Interviewer: This site asks a binder to cover prolines and aromatic rings while also satisfying exposed backbone and acidic side chains. The target is a bacterial glyoxalase/bleomycin resistance protein/dioxygenase, and the binder is a nanobody, numbered sequentially rather than by an antibody scheme.

The target sequence is: MDYKFSHIGIPTTENKNWDGFYEPGKIHYTEFNKDEYSIEWVKFDADSPMPELMRTVPHVAYFVDNMEDALQGKDILVDTFSPAEGVRVAFIKHNGTPVEFMEVKE

The starting nanobody is: EVQLVESGGGLVQPGGSLTLSCAASGSISSFFFMAWYRQAPGKKRELVAEISSTGETDYMDSVKGRFTISRDNAKNSVYLQMNSLRAEDTAVYYCAASSATDDDTMKRHWGQGTLVTVSS

Predicted structure:
Amino acid sequence: MDYKFSHIGIPTTENKNWDGFYEPGKIHYTEFNKDEYSIEWVKFDADSPMPELMRTVPHVAYFVDNMEDALQGKDILVDTFSPAEGVRVAFIKHNGTPVEFMEVKE
Amino acid sequence: EVQLVESGGGLVQPGGSLTLSCAASGSISSFFFMAWYRQAPGKKRELVAEISSTGETDYMDSVKGRFTISRDNAKNSVYLQMNSLRAEDTAVYYCAASSATDDDTMKRHWGQGTLVTVSS
């Protein structure tokens, strides 16, 4: 399994100039592609369904070739969902730290 | 305890149509995403279609334009309208739904599956 680094997500309680809002997760975010350090800043509304760990601890994100293979034997934090067309993501816990897998189809 | 109950599978001729239905029962909760997966003999389970709590959809390429996913959030139900069915659509179709758990995670629940056979 090859993991290609994508970004770091950092949760914040500060208001920022958000690039978007992901309504199913109640997540305001900045685009990591616009950031010199590949940081995605995220703020969760109080009614977000996302786990507390995801809302309070930074995550690192990697592209994977196959989500099912990447998740095998892992400790699932957020199981696979599609935040955008052609993109599947999941979060695992690694020593108490959230790690995001991103599968992008061509 | 969440239980998912699929229905609507069966035998259909190529070019035909079926509607799959899945209802969640047990614990009352709002589901984050609901989806249909399928598994043909000798293949890995693959995502067919997924729908968010706000109605955004994603489809595997081979079913775009032929299949339509929809959901009824009040009934915690998801549907798959399958049109222009082909032999390669033959598979066991599984309903999936994700929800928050008591242990600070978001997990997927799976149904038992319903068989769709497309054959002359």

How do they meet?

Designer: All structures and outcomes here are computed, and no experiment supports them. The binder's CDR1 lies against target Tyr22, Pro24 and Phe81, while CDR2 reaches target Glu23, Pro24 and Ser82. CDR3 follows the target's Pro49 to Leu53 and Ile76 to Asp79 stretches.

Interviewer: The first mutant of the binder combines Phe33→Tyr, Glu56→Thr and Arg108→Lys, one in each CDR. What happens?

Designer: The modelled interface deteriorates. Tyr33 hydrogen-bonds to target Tyr22 but gives up packing against Tyr22 and Ser82. Lys108 trades a salt bridge with target Asp79 for a hydrogen bond to the Thr80 backbone, and position 56 only grazes target Pro24 either way. No single change can be blamed, and the starting design remains the current lead.

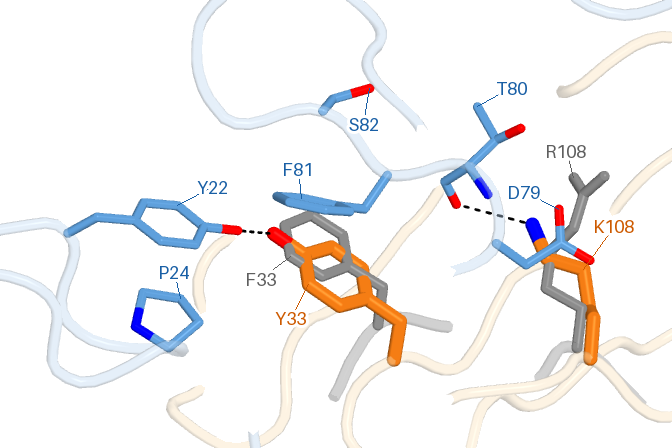
Phe33→Tyr and Arg108→Lys near target Tyr22, Asp79, Thr80 and Phe81, with old side chains gray, new ones orange and target residues blue. These views use one predicted model apiece and draw its polar contacts as dashes; the discussion ignores those that don't recur across predictions.

Interviewer: What about Asp104→Asn with Lys107→Met, in CDR3?

Designer: Predicted binding is greatly reduced. Asp104 hydrogen-bonds to the backbone of target Glu52 and Leu53, whereas asparagine keeps only the Glu52 bond. Position 107 touches target Ile76 with either side chain. A carboxylate may suit this helical backbone better than an amide, though the two changes aren't separated.

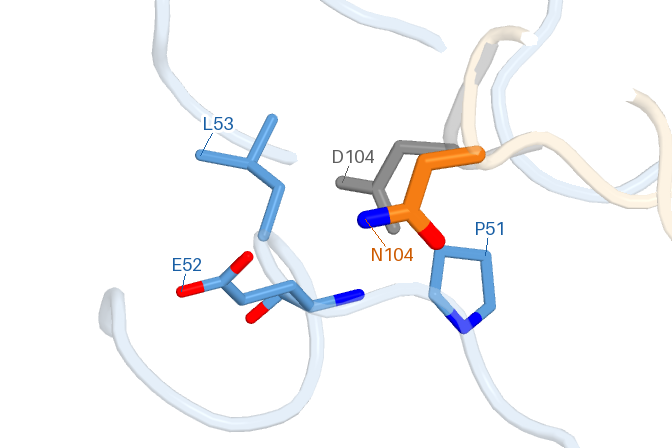
Asp104→Asn beside target Pro51, Glu52 and Leu53.

Interviewer: And Thr54→Val in CDR2, with Arg108→Lys?

Designer: Predicted affinity is higher, and this mutant becomes the current lead. Valine replaces a hydroxyl with a methyl, keeping contact with target Glu23 and adding Pro24, a plausible nonpolar match. Lys108 again exchanges the salt bridge to target Asp79 for a Thr80 backbone bond, and binder Lys107 leaves target Ile76. Either change could account for the gain.

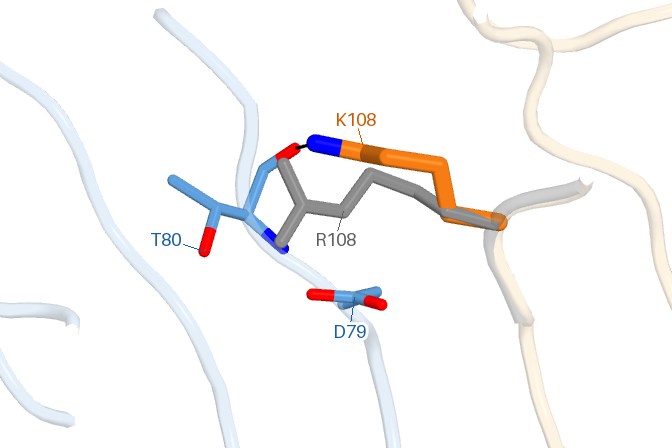
Arg108→Lys beside target Asp79 and Thr80.

Interviewer: How does that lead take Phe33→Tyr with Met106→Leu?

Designer: The pair is predicted to be strongly deleterious. Tyr33 hydrogen-bonds to target Tyr22 and the Ser82 backbone but stops packing against Ser82. In CDR3, Leu106 preserves the backbone pairing with target Leu77 and Asp79, while its side chain shifts from target Pro49 to Met50 and Pro51. Neither change is kept.

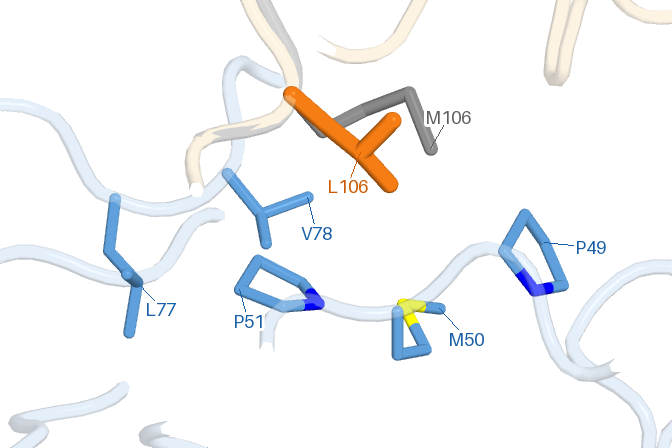
Met106→Leu among target Pro49, Met50, Pro51, Leu77 and Val78.

Interviewer: What does Met106→Leu do alone?

Designer: It is predicted to be harmful. The same shift away from target Pro49 occurs, and the mutant falls behind even though binder Phe32 picks up that proline and binder Asp58 gains a hydrogen bond to target Ser82. I infer that flexible, unbranched methionine fits between these target loops better than branched leucine.

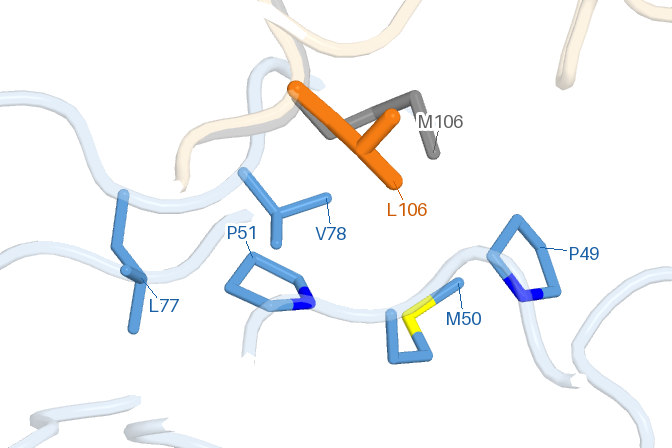
Met106→Leu with target Pro49 to Pro51, Leu77 and Val78.

Interviewer: And Phe33→Tyr alone?

Designer: Predicted affinity is much lower. The ring stays against target Phe81, and hydrogen bonds to target Tyr22 and the Ser82 backbone replace the Ser82 packing. Those contacts don't explain so large a drop. A hydroxyl must shed water to enter an interface, and perhaps in this setting its new bonds don't repay that cost.

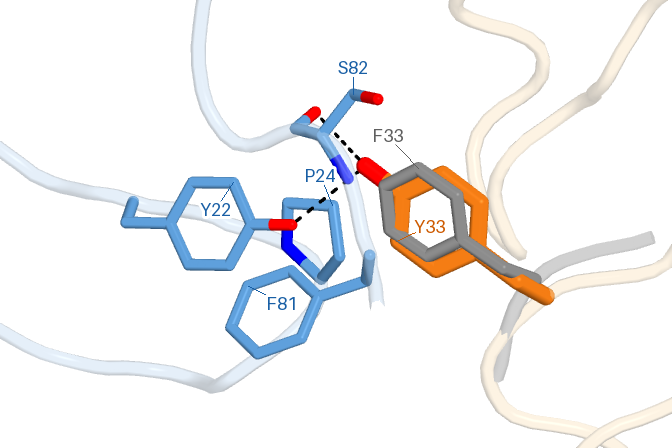
Phe33→Tyr among target Tyr22, Pro24, Phe81 and Ser82.

Interviewer: Suppose Phe33→Tyr comes with Asp103→Glu in CDR3?

Designer: The modelled interface deteriorates sharply. Tyr33 still rests on target Phe81 and loses the Ser82 packing, but now bonds to the target's Thr80 backbone. Neither acid at binder position 103 makes a lasting contact, so the tyrosine is the likelier cause.

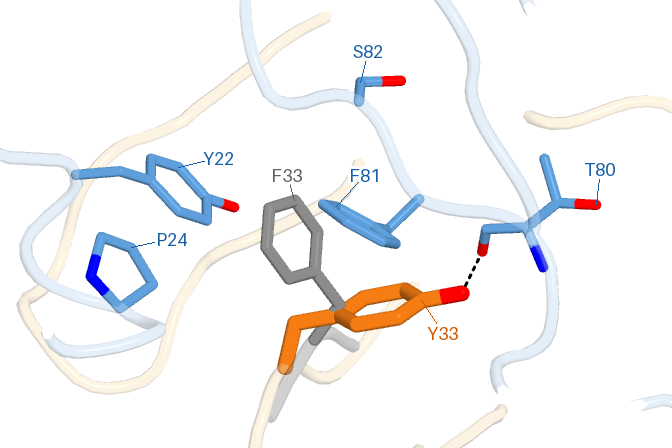
Phe33→Tyr near target Tyr22, Thr80, Phe81 and Ser82.

Interviewer: What about Ser98→Leu with Met106→Leu, both in CDR3?

Designer: Together they are predicted to be about neutral, so the current lead stands. Ser98 has no stable partner, whereas Leu98 reaches target Asp79 and Phe81. Leu106 shifts as before. Since that change is unfavorable alone, the added packing at 98 appears to offset it.

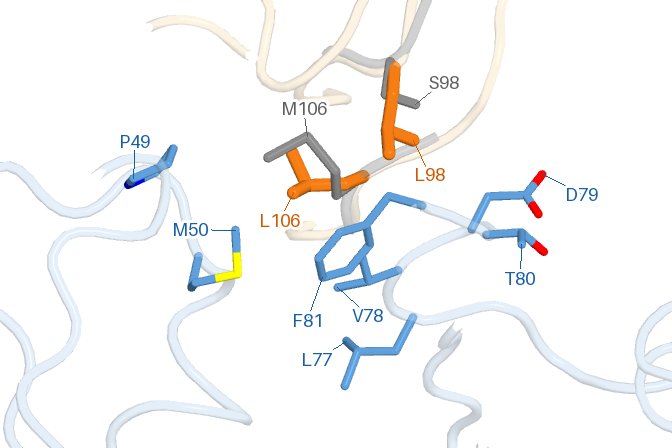
Ser98→Leu and Met106→Leu near target Pro49, Met50, Val78, Asp79 and Phe81.

Interviewer: How do Glu50→Leu and Glu56→Trp fare in CDR2?

Designer: They are predicted to be very harmful. Binder Glu50 hydrogen-bonds to both the side chain and backbone of target Ser82, which leucine can only lean against. Trp56 reaches target Tyr22 and Pro83, and a few contacts appear elsewhere, but binder Ser52 loses target Pro24. The added nonpolar surface may not make up for the lost hydrogen bonds, or the bulky tryptophan may itself disturb the loop.

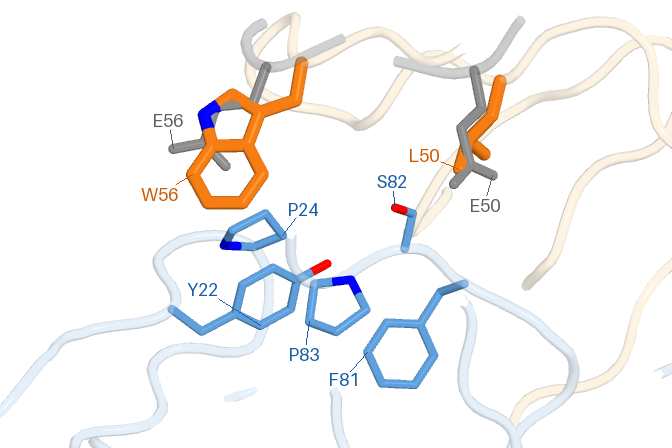
Glu50→Leu and Glu56→Trp near target Tyr22, Pro24, Ser82 and Pro83.

Interviewer: What comes of combining Phe33→Tyr, Ser53→Asn and Ser98→Leu?

Designer: The modelled interface improves, and all three enter the current lead. In CDR2, Ser53 hardly reaches target Pro24, but Asn53 packs against it and hydrogen-bonds to its backbone. Leu98 covers target Asp79 and Phe81, and Tyr33 bonds to target Tyr22 and the Ser82 backbone. Binder Phe32 gains target Gly25 and Pro49, although binder Glu56 now sits near the like charge of target Glu23. Tyr33 makes the same bonds as it does alone, so its companions seem either to accommodate it or to outweigh its cost.

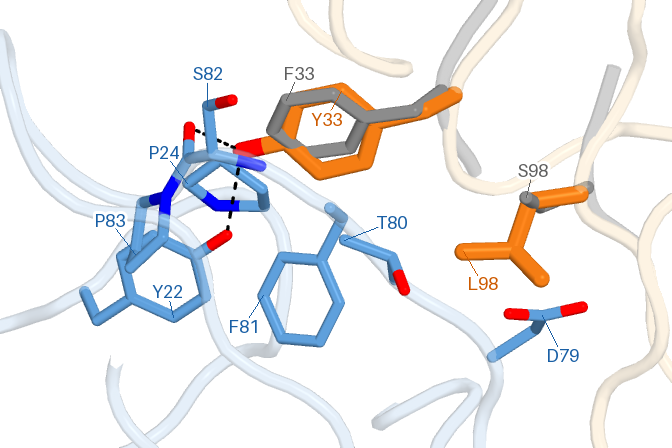
Phe33→Tyr and Ser98→Leu near target Tyr22, Asp79, Phe81 and Ser82.

Interviewer: From there, what does Asn53→Tyr do?

Designer: Predicted binding is markedly reduced. Tyrosine keeps both the packing and the backbone hydrogen bond at target Pro24, so the contacts offer no explanation. Its ring may simply be too large for the position.

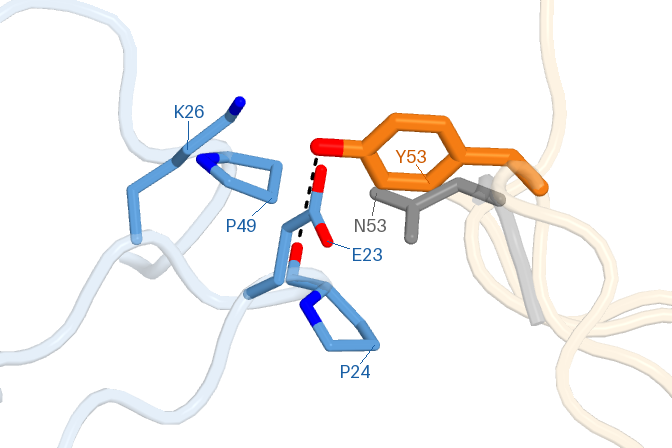
Asn53→Tyr near target Glu23, Pro24, Lys26 and Pro49.

Interviewer: And Glu56→His, Asp104→Trp and Thr105→Ile together?

Designer: This mutant is predicted to be highly deleterious. It can't be placed reliably on the target, so its contacts are unknown. In the lead, Glu56 touches target Pro24, Thr105 touches target Leu77, and Asp104 holds the backbone of target Glu52 and Leu53. Replacing that small acid with tryptophan is my main suspect, but that is only an inference.

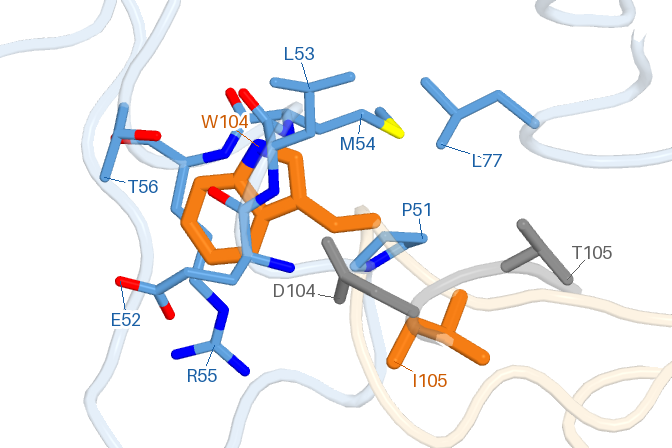
Asp104→Trp and Thr105→Ile, laid onto the current lead's pose, near target Pro51, Glu52, Leu53 and Leu77.

Interviewer: What about Asn53→Ser with Glu56→Ala?

Designer: Predicted affinity is lower. Alanine removes the like-charge pairing with target Glu23, but also a contact with Pro24. Serine gives up the bond to that proline's backbone, while binder Ser52 and Phe32 lose target Pro24 and Gly25 respectively. The hold around the proline seems to matter more than relieving the repulsion.

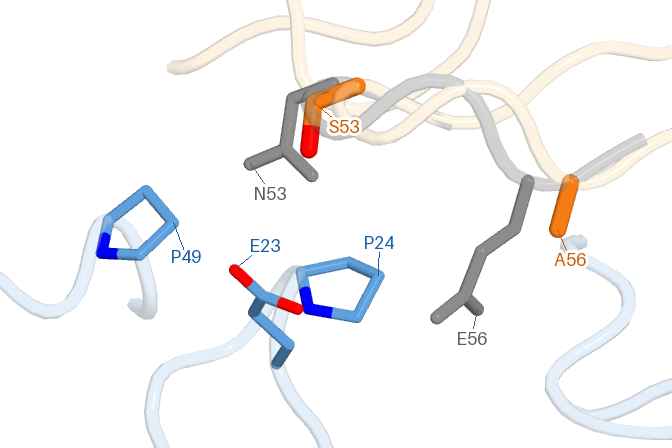
Asn53→Ser and Glu56→Ala near target Glu23, Pro24 and Pro49.

Interviewer: How does Ser52→Leu, also in CDR2, turn out?

Designer: It is predicted to be deleterious. Leucine touches target Pro24 just as serine does, but binder Phe32 loses target Gly25 and Pro49, and binder Tyr33 loses its bond to target Tyr22. The extra bulk probably displaces CDR1 without finding a new partner.

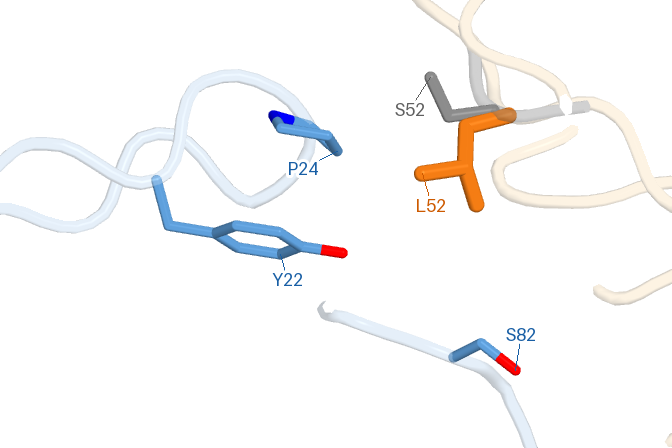
Ser52→Leu near target Tyr22, Pro24 and Ser82.

Interviewer: And Met106→Asn?

Designer: The modelled interface deteriorates severely. Methionine lies against target Pro49, Met50 and Val78, with its backbone paired to target Leu77 and Asp79. Asparagine only skims this area and loses the pairing, while binder Asp104 loses its packing against target Pro51 and its bond to Glu52. Since leucine preserves the pairing, a sizeable nonpolar side chain seems necessary to seat this backbone.

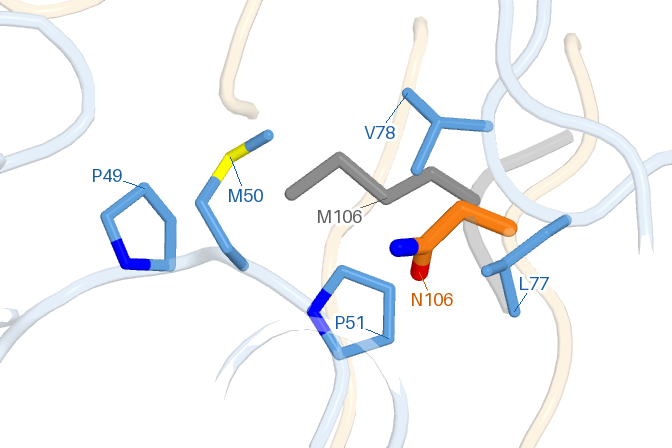
Met106→Asn among target Pro49, Met50, Pro51, Leu77 and Val78.

Interviewer: What follows from Phe32→Met in CDR1 with Thr105→Lys in CDR3?

Designer: Predicted binding is reduced. Met32 keeps most of the ring's partners but loses target Gly25. Lys105 stays against target Leu77 and adds a salt bridge to Asp75, while binder Lys107 loses target Ile76. A rigid ring may fill the patch better, and salt bridges often yield little in water, but the changes aren't isolated.

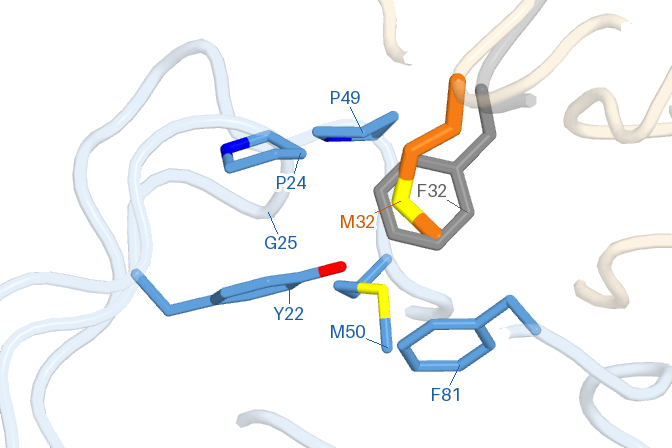
Phe32→Met among target Pro24, Gly25, Pro49, Met50 and Phe81.

Interviewer: What about Asp58→Val in CDR2?

Designer: It is predicted to be beneficial and joins the current lead. Aspartate only brushes target Ser82 and Glu85. Valine settles against Ser82, and binder Tyr33 now packs there too. A compact nonpolar group plausibly fits better than an acid with no steady partner near a target glutamate.

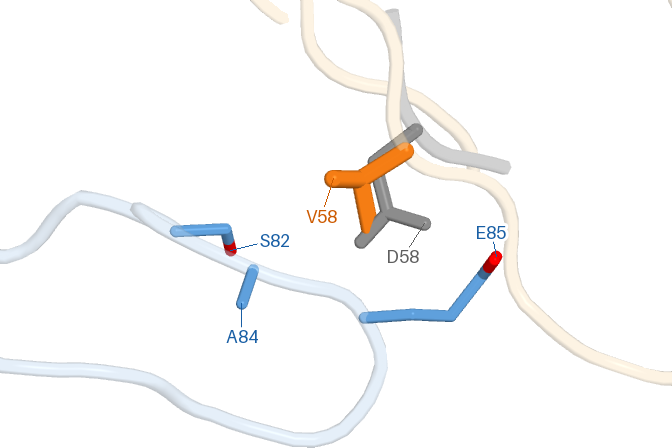
Asp58→Val near target Ser82, Ala84 and Glu85.

Interviewer: Which design is best overall?

Designer: That one, with predicted binding greatly improved over the start. It carries Phe33→Tyr, Ser53→Asn, Thr54→Val, Asp58→Val, Ser98→Leu and Arg108→Lys.

Its sequence is: EVQLVESGGGLVQPGGSLTLSCAASGSISSFFYMAWYRQAPGKKRELVAEISNVGETVYMDSVKGRFTISRDNAKNSVYLQMNSLRAEDTAVYYCAALSATDDDTMKKHWGQGTLVTVSS

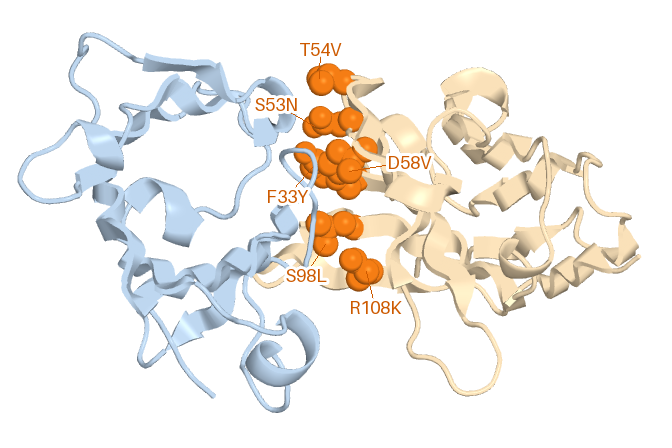
The whole final complex, with the target pale blue, the binder pale orange and side chains that differ from the start as orange spheres.

Interviewer: So what does this target want from a binder?

Designer: The predictions favor hydrogen bonds to its backbone, supported by closely fitting packing. In CDR3, that means methionine at 106, paired with target Leu77 and Asp79, and probably aspartate at 104 against target Glu52 and Leu53. Around target Pro24, they favor phenylalanine at binder position 32 and modest side chains in CDR2: Ser52, Asn53 and Val54. Along target Asp79 to Ser82, they favor polar Glu50 with nonpolar Val58 and Leu98. Of the retained changes, only Val58 shows its benefit in isolation, and Tyr33 is favored only in the company of Asn53 and Leu98.

The predictions argue against bulk at binder positions 52 and 53, against leucine or especially a short polar residue at 106, and, less certainly, against replacing the acids at 50 and 104. They favor a new contact most when it leaves the neighboring packing and backbone bonds intact.